Client: The target is a response regulator from Chitinophagaceae: MYKLLPLAFNIINAIKMKILIIDDEEDYCMLIKDFYSSRNCETQMAHTLKDGLPLLEIFSPEILFLDNNLPDGSGWTFVDTILNKNPGLRIHLVSAYKPETKNISSLDKVKVWEKPISLKNLAEIIQV

The starting binder is: DVLRELRRILEAGIRALQLVKSPRDRRIIIRYTVYEMKQLLRKAQRAGGGSPPAAVELARPYFPELRAFLPEDPADFAEDDFDFDFVR

The two are predicted to dock like this:
Amino acid sequence: MYKLLPLAFNIINAIKMKILIIDDEEDYCMLIKDFYSSRNCETQMAHTLKDGLPLLEIFSPEILFLDNNLPDGSGWTFVDTILNKNPGLRIHLVSAYKPETKNISSLDKVKVWEKPISLKNLAEIIQV
Amino acid sequence: DVLRELRRILEAGIRALQLVKSPRDRRIIIRYTVYEMKQLLRKAQRAGGGSPPAAVELARPYFPELRAFLPEDPADFAEDDFDFDFVR
């Protein structure tokens, strides 16, 4: 008899948070990935919208870091669409410059950061 | 004030370093802390009209405090982790 309860209990008690980073600055993505990997998070990166948006379904993250200036478009124009398809997704919008957010109707449901996100804030983001 | 923000970045890094023991985890925190400092200095340099050596000199006093948390083995970190030489 395979005993699933102890294994499932251990998985639930040691939940790995899944984090997706869509950002074209490769060095910054690696810094975030390394930070969260050291904290038992499963992290994936994409450097374009084309590569990153399909991962919302394939990887099914709990947390999304979304840059605006991507090689294939403005990532933040997709925020409302992403939230509609993924209502439980926690979205962190990031930008190297002070962002224009007036075209985001769901702004009260996301967090906005100027890059780089502080070390303290990175740690707090995974504390639910 | 650049010096105040550098201090805030350093203090957060040192606090995080006190909570982790493995050399790998400490190197990750140090790399992120240095990246934050580099970006702050780069932004200040652009706002100040391009006096790069002055921004680097503001950060130099913090290098020894961060380096004290590195392991003795140089293979555990990259030399450019502490390179504050901005692209000119």
């Amino acid at each position: 008899m395979y005993k699933l309860l102890p294994l499932a209990f251990n998985i639930i008690n040691a939940i790995k948070m899944k984090i997706l980073i869509i950002d074209d600055e490769e060095d910054y993505c690696m810094l975030i990935k390394d930070f969260y990997s050291s904290r038992n998070c499963e992290t994936q990166m994409a450097h374009t919208l084309k590569d990153g948006l399909p991962l919302l379904e394939i990887f099914s993250p709990e947390i999304l870091f979304l840059d605006n200036n991507l090689p294939d478009g403005s990532g933040w124009t997709f925020v409302d669409t992403i939230l509609n398809k993924n209502p439980g997704l926690r979205i962190h919008l990031v930008s190297a410059y002070k962002p224009e957010t007036k075209n985001i109707s769901s702004l009260d449901k996301v967090k906005v950061w100027e890059k780089p996100i502080s070390l303290k804030n990175l740690a707090e983001i995974i504390q639910v | 004030d650049v010096l105040r923000e550098l201090r805030r970045i350093l203090e957060a890094g040192i606090r995080a370093l006190q909570l982790v023991k493995s050399p790998r985890d400490r190197r990750i925190i140090i790399r992120y802390t240095v990246y934050e400092m580099k970006q702050l200095l780069r932004k200040a340099q652009r706002a100040g009209g391009g006096s790069p050596p002055a921004a680097v000199e503001l950060a130099r006093p913090y290098f020894p405090e961060l380096r004290a948390f590195l392991p003795e083995d140089p293979a555990d970190f990259a030399e450019d982790d502490f390179d504050f030489d901005f692209v000119r």

Consultant: All structures and binding outcomes here are computational predictions, not assay results.

Client: Would you expect the binder mutation A12E to destabilise the complex?

Consultant: No, the complex is likely stabilised. In the binder's first helix, A12 only grazes target L119, whereas glutamate rests against target K120. Its reach and negative charge plausibly suit that lysine. This variant becomes the baseline, the best design so far.

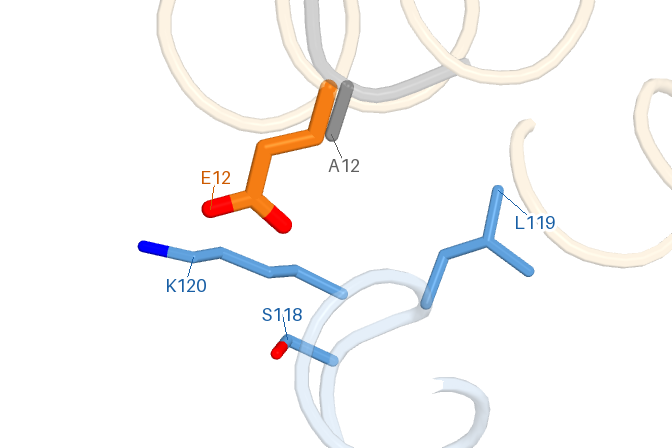
A12E beside target S118, L119 and K120, with the old side chain gray, the new one orange and target residues blue. The close-ups each come from a single predicted structure, whose polar contacts are dashed; only those that persist from model to model count as bonds in the text.

Client: What would you expect L19A, Q39S and R46H together to do to binding strength?

Consultant: Probably nothing much, so the baseline stays. Binder positions 19 and 46 have no lasting target contact before or after. At 39, in the second helix, serine meets target P116 as glutamine does, suggesting that a long side chain is unnecessary there.

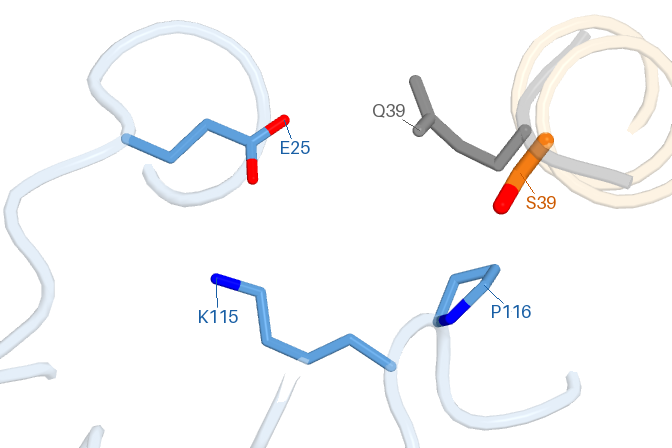
Q39S with target E25, K115 and P116.

Client: In what direction, if any, would D25L, R31M and Y35H move binding?

Consultant: Sharply downward, by prediction, with no reliable pose. In the baseline's second helix, D25 skims target S38, R31 lies against target L31, and Y35 hydrogen-bonds to target E25 while contacting Y28, L31 and P116. A smaller, more polar histidine may cover that greasy patch poorly, but this trial cannot separate the mutations.

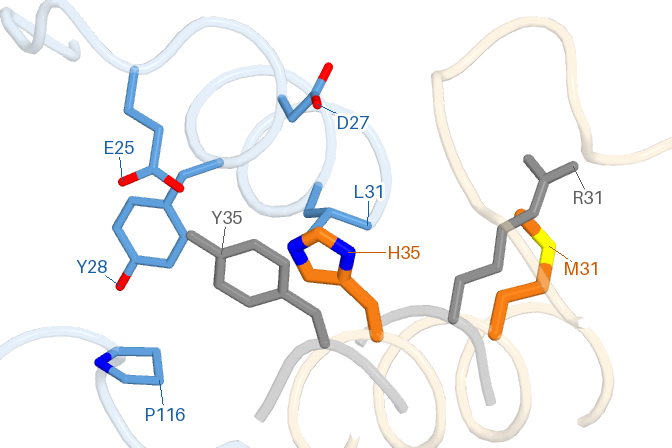
Y35H and R31M laid onto the earlier pose, with target E25, Y28, L31 and P116.

Client: Does the variant with E12D, D25A and E36Q bind more tightly than the baseline?

Consultant: No, less tightly, the predictions say. The shorter D12 loses target K120, A25 loses the faint touch on target S38, and Q36 keeps target P116 but lets go of S118. Binder Y32 gains contact with target I32 and I117 but drops its hydrogen bond to Y28. Any of these mutations could contribute.

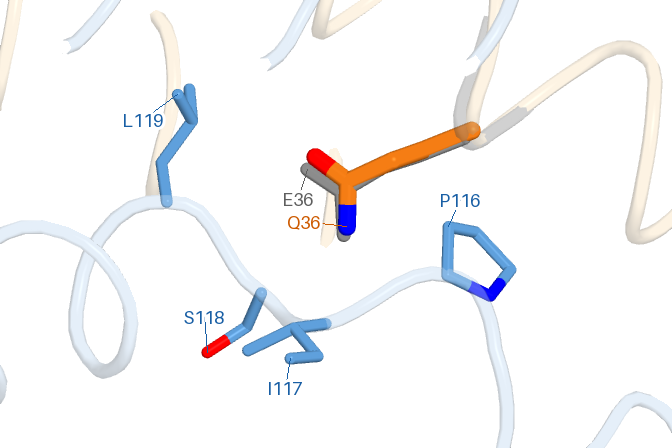
E36Q with target P116, I117, S118 and L119.

Client: Does K43L undermine what the baseline already does well?

Consultant: Yes, it is predicted to undermine binding. Binder K43, in the second helix, forms a salt bridge with target E114 and a hydrogen bond to the K115 backbone. Leucine can make neither and finds no stable contact. Binder Y32 picks up target I117, apparently without compensating.

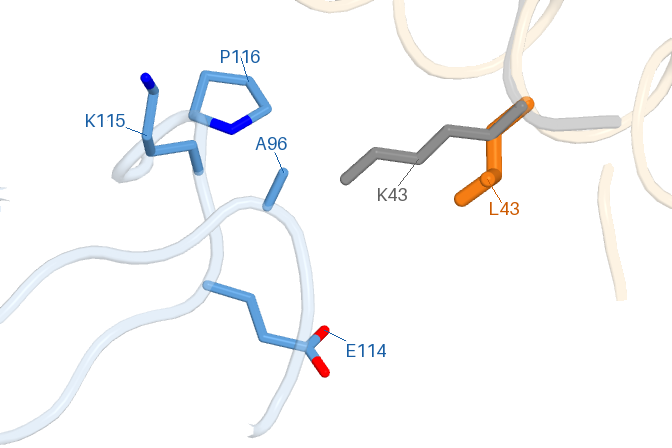
K43L with target E114, K115 and P116.

Client: Is binding worse or better with Y32S?

Consultant: Far worse in the prediction, and no trustworthy pose emerges. From the second helix, binder Y32 nestles against target Y28, L31, L119 and L122, hydrogen-bonding to Y28 and the I117 backbone. Serine keeps a hydroxyl but lacks the ring and the reach, so it probably leaves this hydrophobic site unfilled.

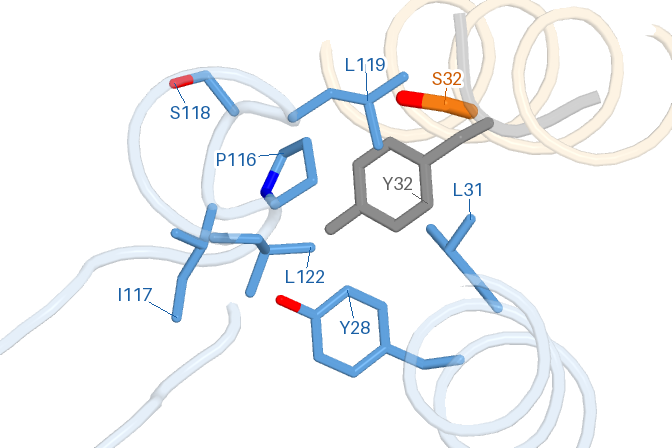
Y32S with target Y28, L31, I117, L119 and L122.

Client: Would you expect Y35M, E36D and K43N to destabilise the complex?

Consultant: Yes, it is likely destabilised severely, with no dependable pose. Methionine removes the ring facing target Y28, L31 and P116. Aspartate shortens the side chain lying along target P116 and S118, and asparagine removes the charge paired with target E114. Their separate costs are unknown.

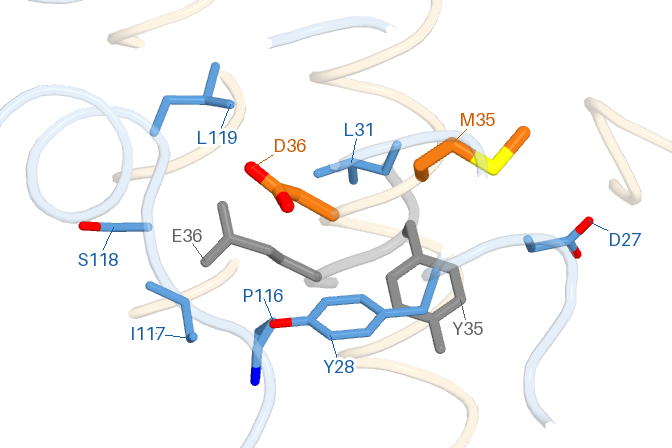
Y35M and E36D with target Y28, L31, P116 and S118.

Client: What would you expect I28N, I29L and Y35M to do to binding strength?

Consultant: Probably weaken it greatly, and the binder's placement is uncertain. Binder I28, in the second helix, sits against target D34 and F35, and polar asparagine may be a poor partner for that phenylalanine. Binder I29 only brushes target L119. Losing binder Y35 is again a suspect, though not an isolated one.

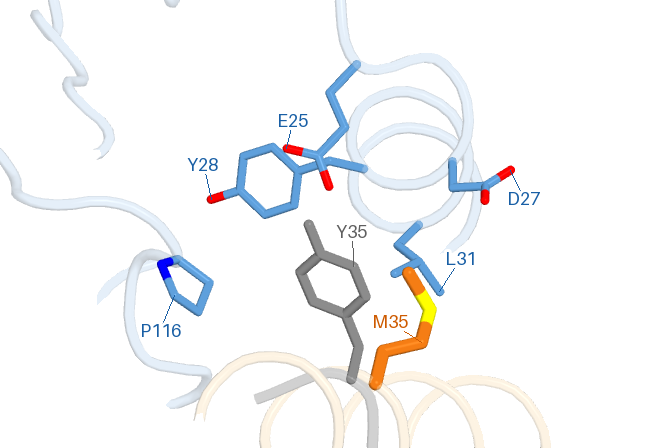
Y35M laid onto the earlier pose, with target E25, Y28, L31 and P116.

Client: In what direction would D25E move binding?

Consultant: No direction; predicted binding stays about put, and the baseline stands. Either acid just grazes target S38, so the extra length seems to offer little at this edge of the interface.

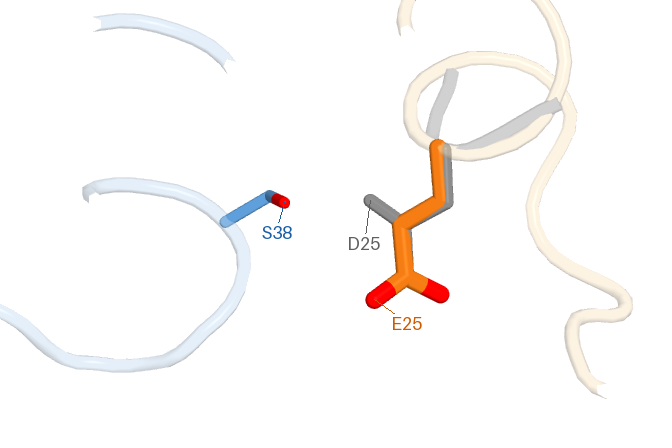
D25E with target S38.

Client: Does the variant with L10R, T33S and P64E bind more tightly than the baseline?

Consultant: Yes, more tightly by prediction, and it becomes the baseline. Binder positions 10 and 64, in the first and third helices, have no persistent target contact either way, and S33 skims target L119 as threonine does. Binder E12 gains a hydrogen bond to the target's K120 backbone. The effect may be indirect, since the mutated residues' own contacts do not explain it.

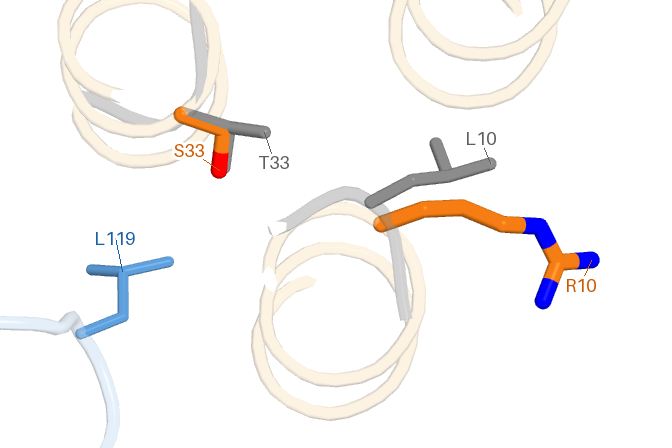
T33S and L10R, with target L119.

Client: Does Y32R undermine what this baseline does well?

Consultant: Yes, it undermines predicted binding badly. Arginine keeps the hydrogen bond to the target's I117 backbone and touches L31, P116 and L119, but loses Y28 and L122. The binder shifts, making new contacts around positions 24 to 31, while its E12 leaves target K120 and its Y35 leaves target L31. A flexible, charged chain seems a poor substitute for a flat ring in this hydrophobic site.

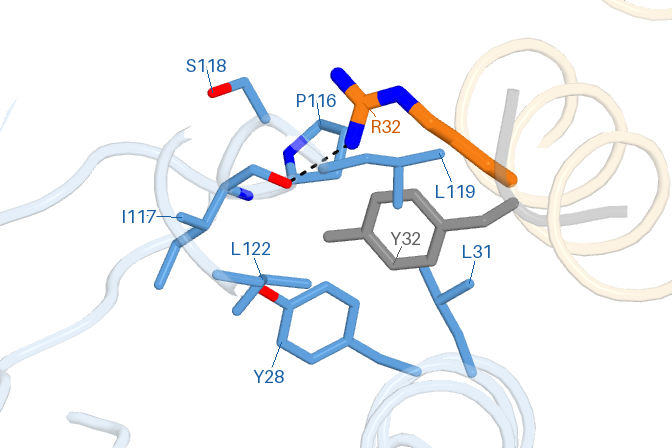
Y32R with target Y28, L31, I117, L119 and L122.

Client: Is binding worse or better with I29V, Y32S and K43R?

Consultant: Much worse, as modelled, with no credible pose. Valine trims a residue that lightly touches target R39 and L119, and arginine preserves the positive charge near target E114. Y32S alone already has a similar effect on the earlier baseline, so it could account for this, leaving the other mutations hard to judge.

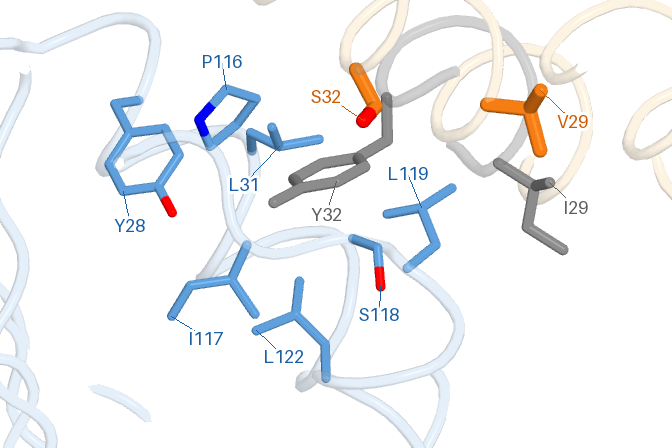
Y32S and I29V, with target Y28, L31, L119 and L122.

Client: Would you expect E36V to destabilise the complex?

Consultant: Yes, it is likely destabilised. Valine retains target P116 but loses S118, and the binder moves. Its R27 gains a salt bridge with target D34, but its E12 loses target K120 and its Y32 loses the hydrogen bond to target Y28. Glutamate may help hold the helix in place along this target loop.

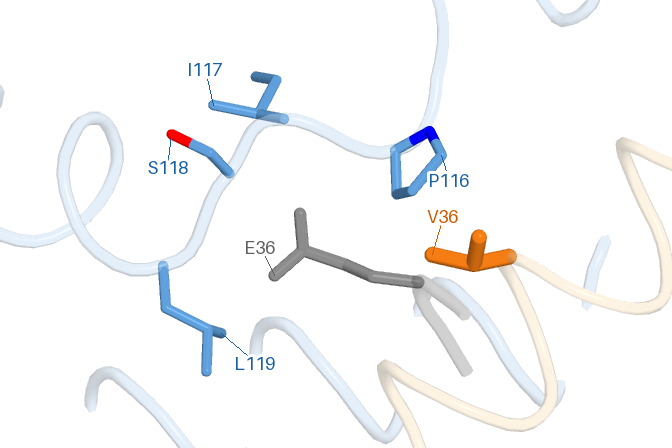
E36V with target P116, I117, S118 and L119.

Client: What would you expect K43T to do to binding strength?

Consultant: Probably next to nothing, and the baseline is kept. Threonine gives up both the salt bridge to target E114 and the hydrogen bond to the K115 backbone. Those bonds therefore look dispensable in this baseline, and their loss may not be the whole story for K43L.

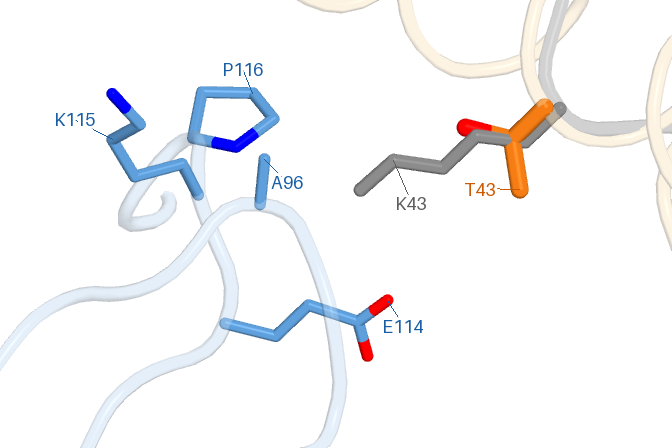
K43T with target E114, K115 and P116.

Client: In what direction would E12L, Y32F and Y35V move binding?

Consultant: Steeply downward, in the predictions, with no pose to rely on. Leucine cannot supply glutamate's side-chain hydrogen bond to target K120. Phenylalanine keeps the ring at binder position 32 but lacks the hydroxyl, and valine offers less surface to target Y28, L31 and P116. Whether phenylalanine alone would be tolerated remains open.

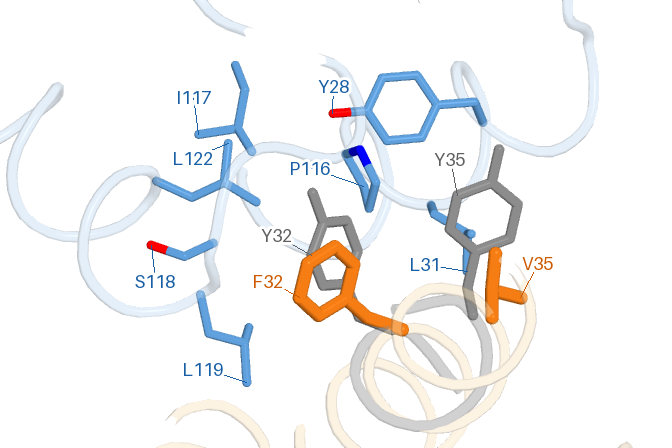
Y32F and Y35V laid onto the earlier pose, with target Y28, L31, P116 and L119.

Client: Does the variant with E12Y, S33M and K43E bind more tightly than the baseline?

Consultant: No, it is expected to bind less tightly. Y12 lies against target L119 and K120 but lacks the backbone hydrogen bond, and M33 still only grazes target L119. E43 puts a negative charge near target E114, and binder E36 loses target P116. Repulsion and the missing bond are both plausible causes.

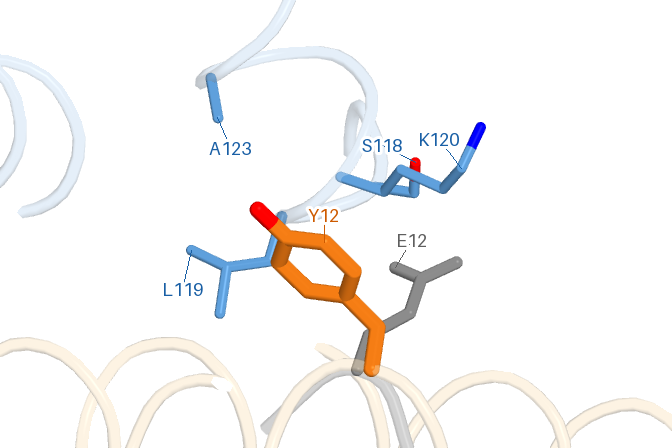
E12Y with target S118, L119, K120 and A123.

Client: Does E12K undermine what the baseline does well?

Consultant: Yes, it undermines modelled binding heavily. Lysine keeps no hold on target K120, perhaps because like charges repel. Binder E36 and Q39 also part from target P116, and E36 from S118. New contacts from binder R24, Y32 and Y35 apparently fail to make up for that.

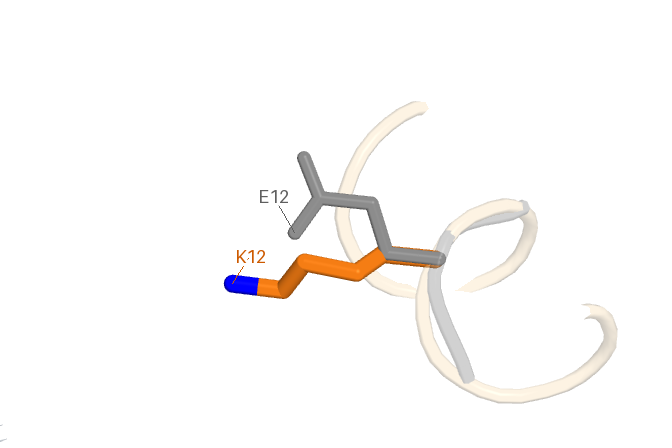
E12K with the old binder laid onto the new pose, and no target residue near enough to draw.

Client: Is binding worse or better with K43L on the current baseline?

Consultant: Worse, by prediction, as on the earlier one. Leucine merely brushes target E114, replacing neither of lysine's bonds. Binder Y35 gains contact with target E25, while binder E36 loses target S118. Since threonine is tolerated, the trouble may be a bulky hydrophobic group beside a charged residue.

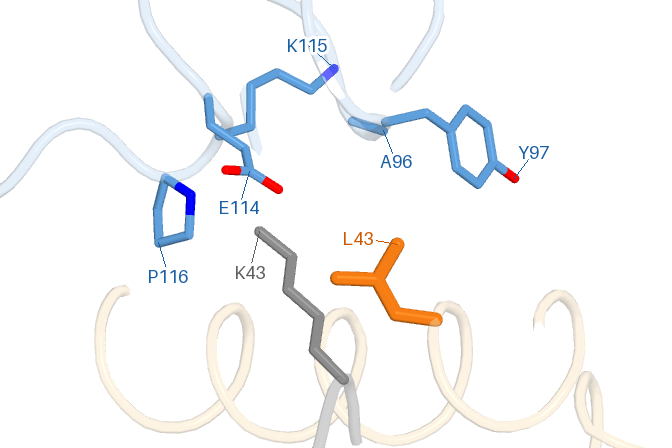
K43L with target Y97, E114, K115 and P116.

Client: Which design is best overall?

Consultant: The one carrying A12E, L10R, T33S and P64E. It has a confidently modelled interface and is predicted to bind far better than the start: DVLRELRRIREEGIRALQLVKSPRDRRIIIRYSVYEMKQLLRKAQRAGGGSPPAAVELARPYFEELRAFLPEDPADFAEDDFDFDFVR

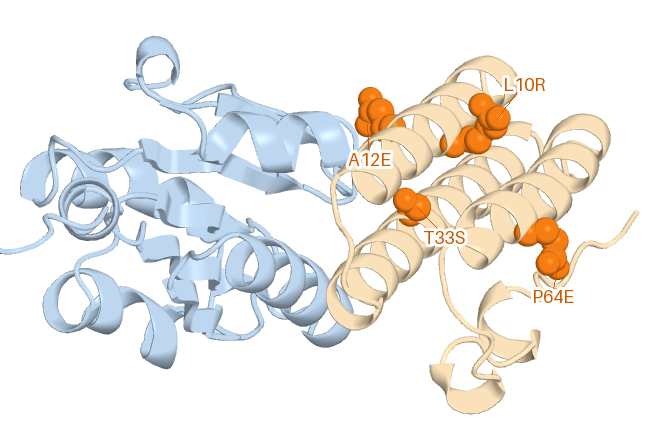
The whole final complex, target pale blue and binder pale orange, with side chains that differ from the start as orange spheres.

Client: What does this target want from a binder?

Consultant: The predictions favor a helix that presents tyrosine at binder position 32 to target Y28, L31, L119 and L122, hydrogen-bonding to Y28 and the I117 backbone. They also favor keeping binder Y35 against target Y28, L31 and P116, and binder I28 against target D34 and F35, though neither is mutated alone.

Around that core, they favor glutamate at binder position 12 for target K120, and at 36 for target P116 and S118. Position 43 takes lysine, which pairs with target E114, or the small polar threonine. Positions 25 and 39 look more forgiving, accepting glutamate and serine respectively.

They argue against serine or arginine at binder position 32, lysine at 12, valine at 36, and leucine or, less certainly, glutamate at 43.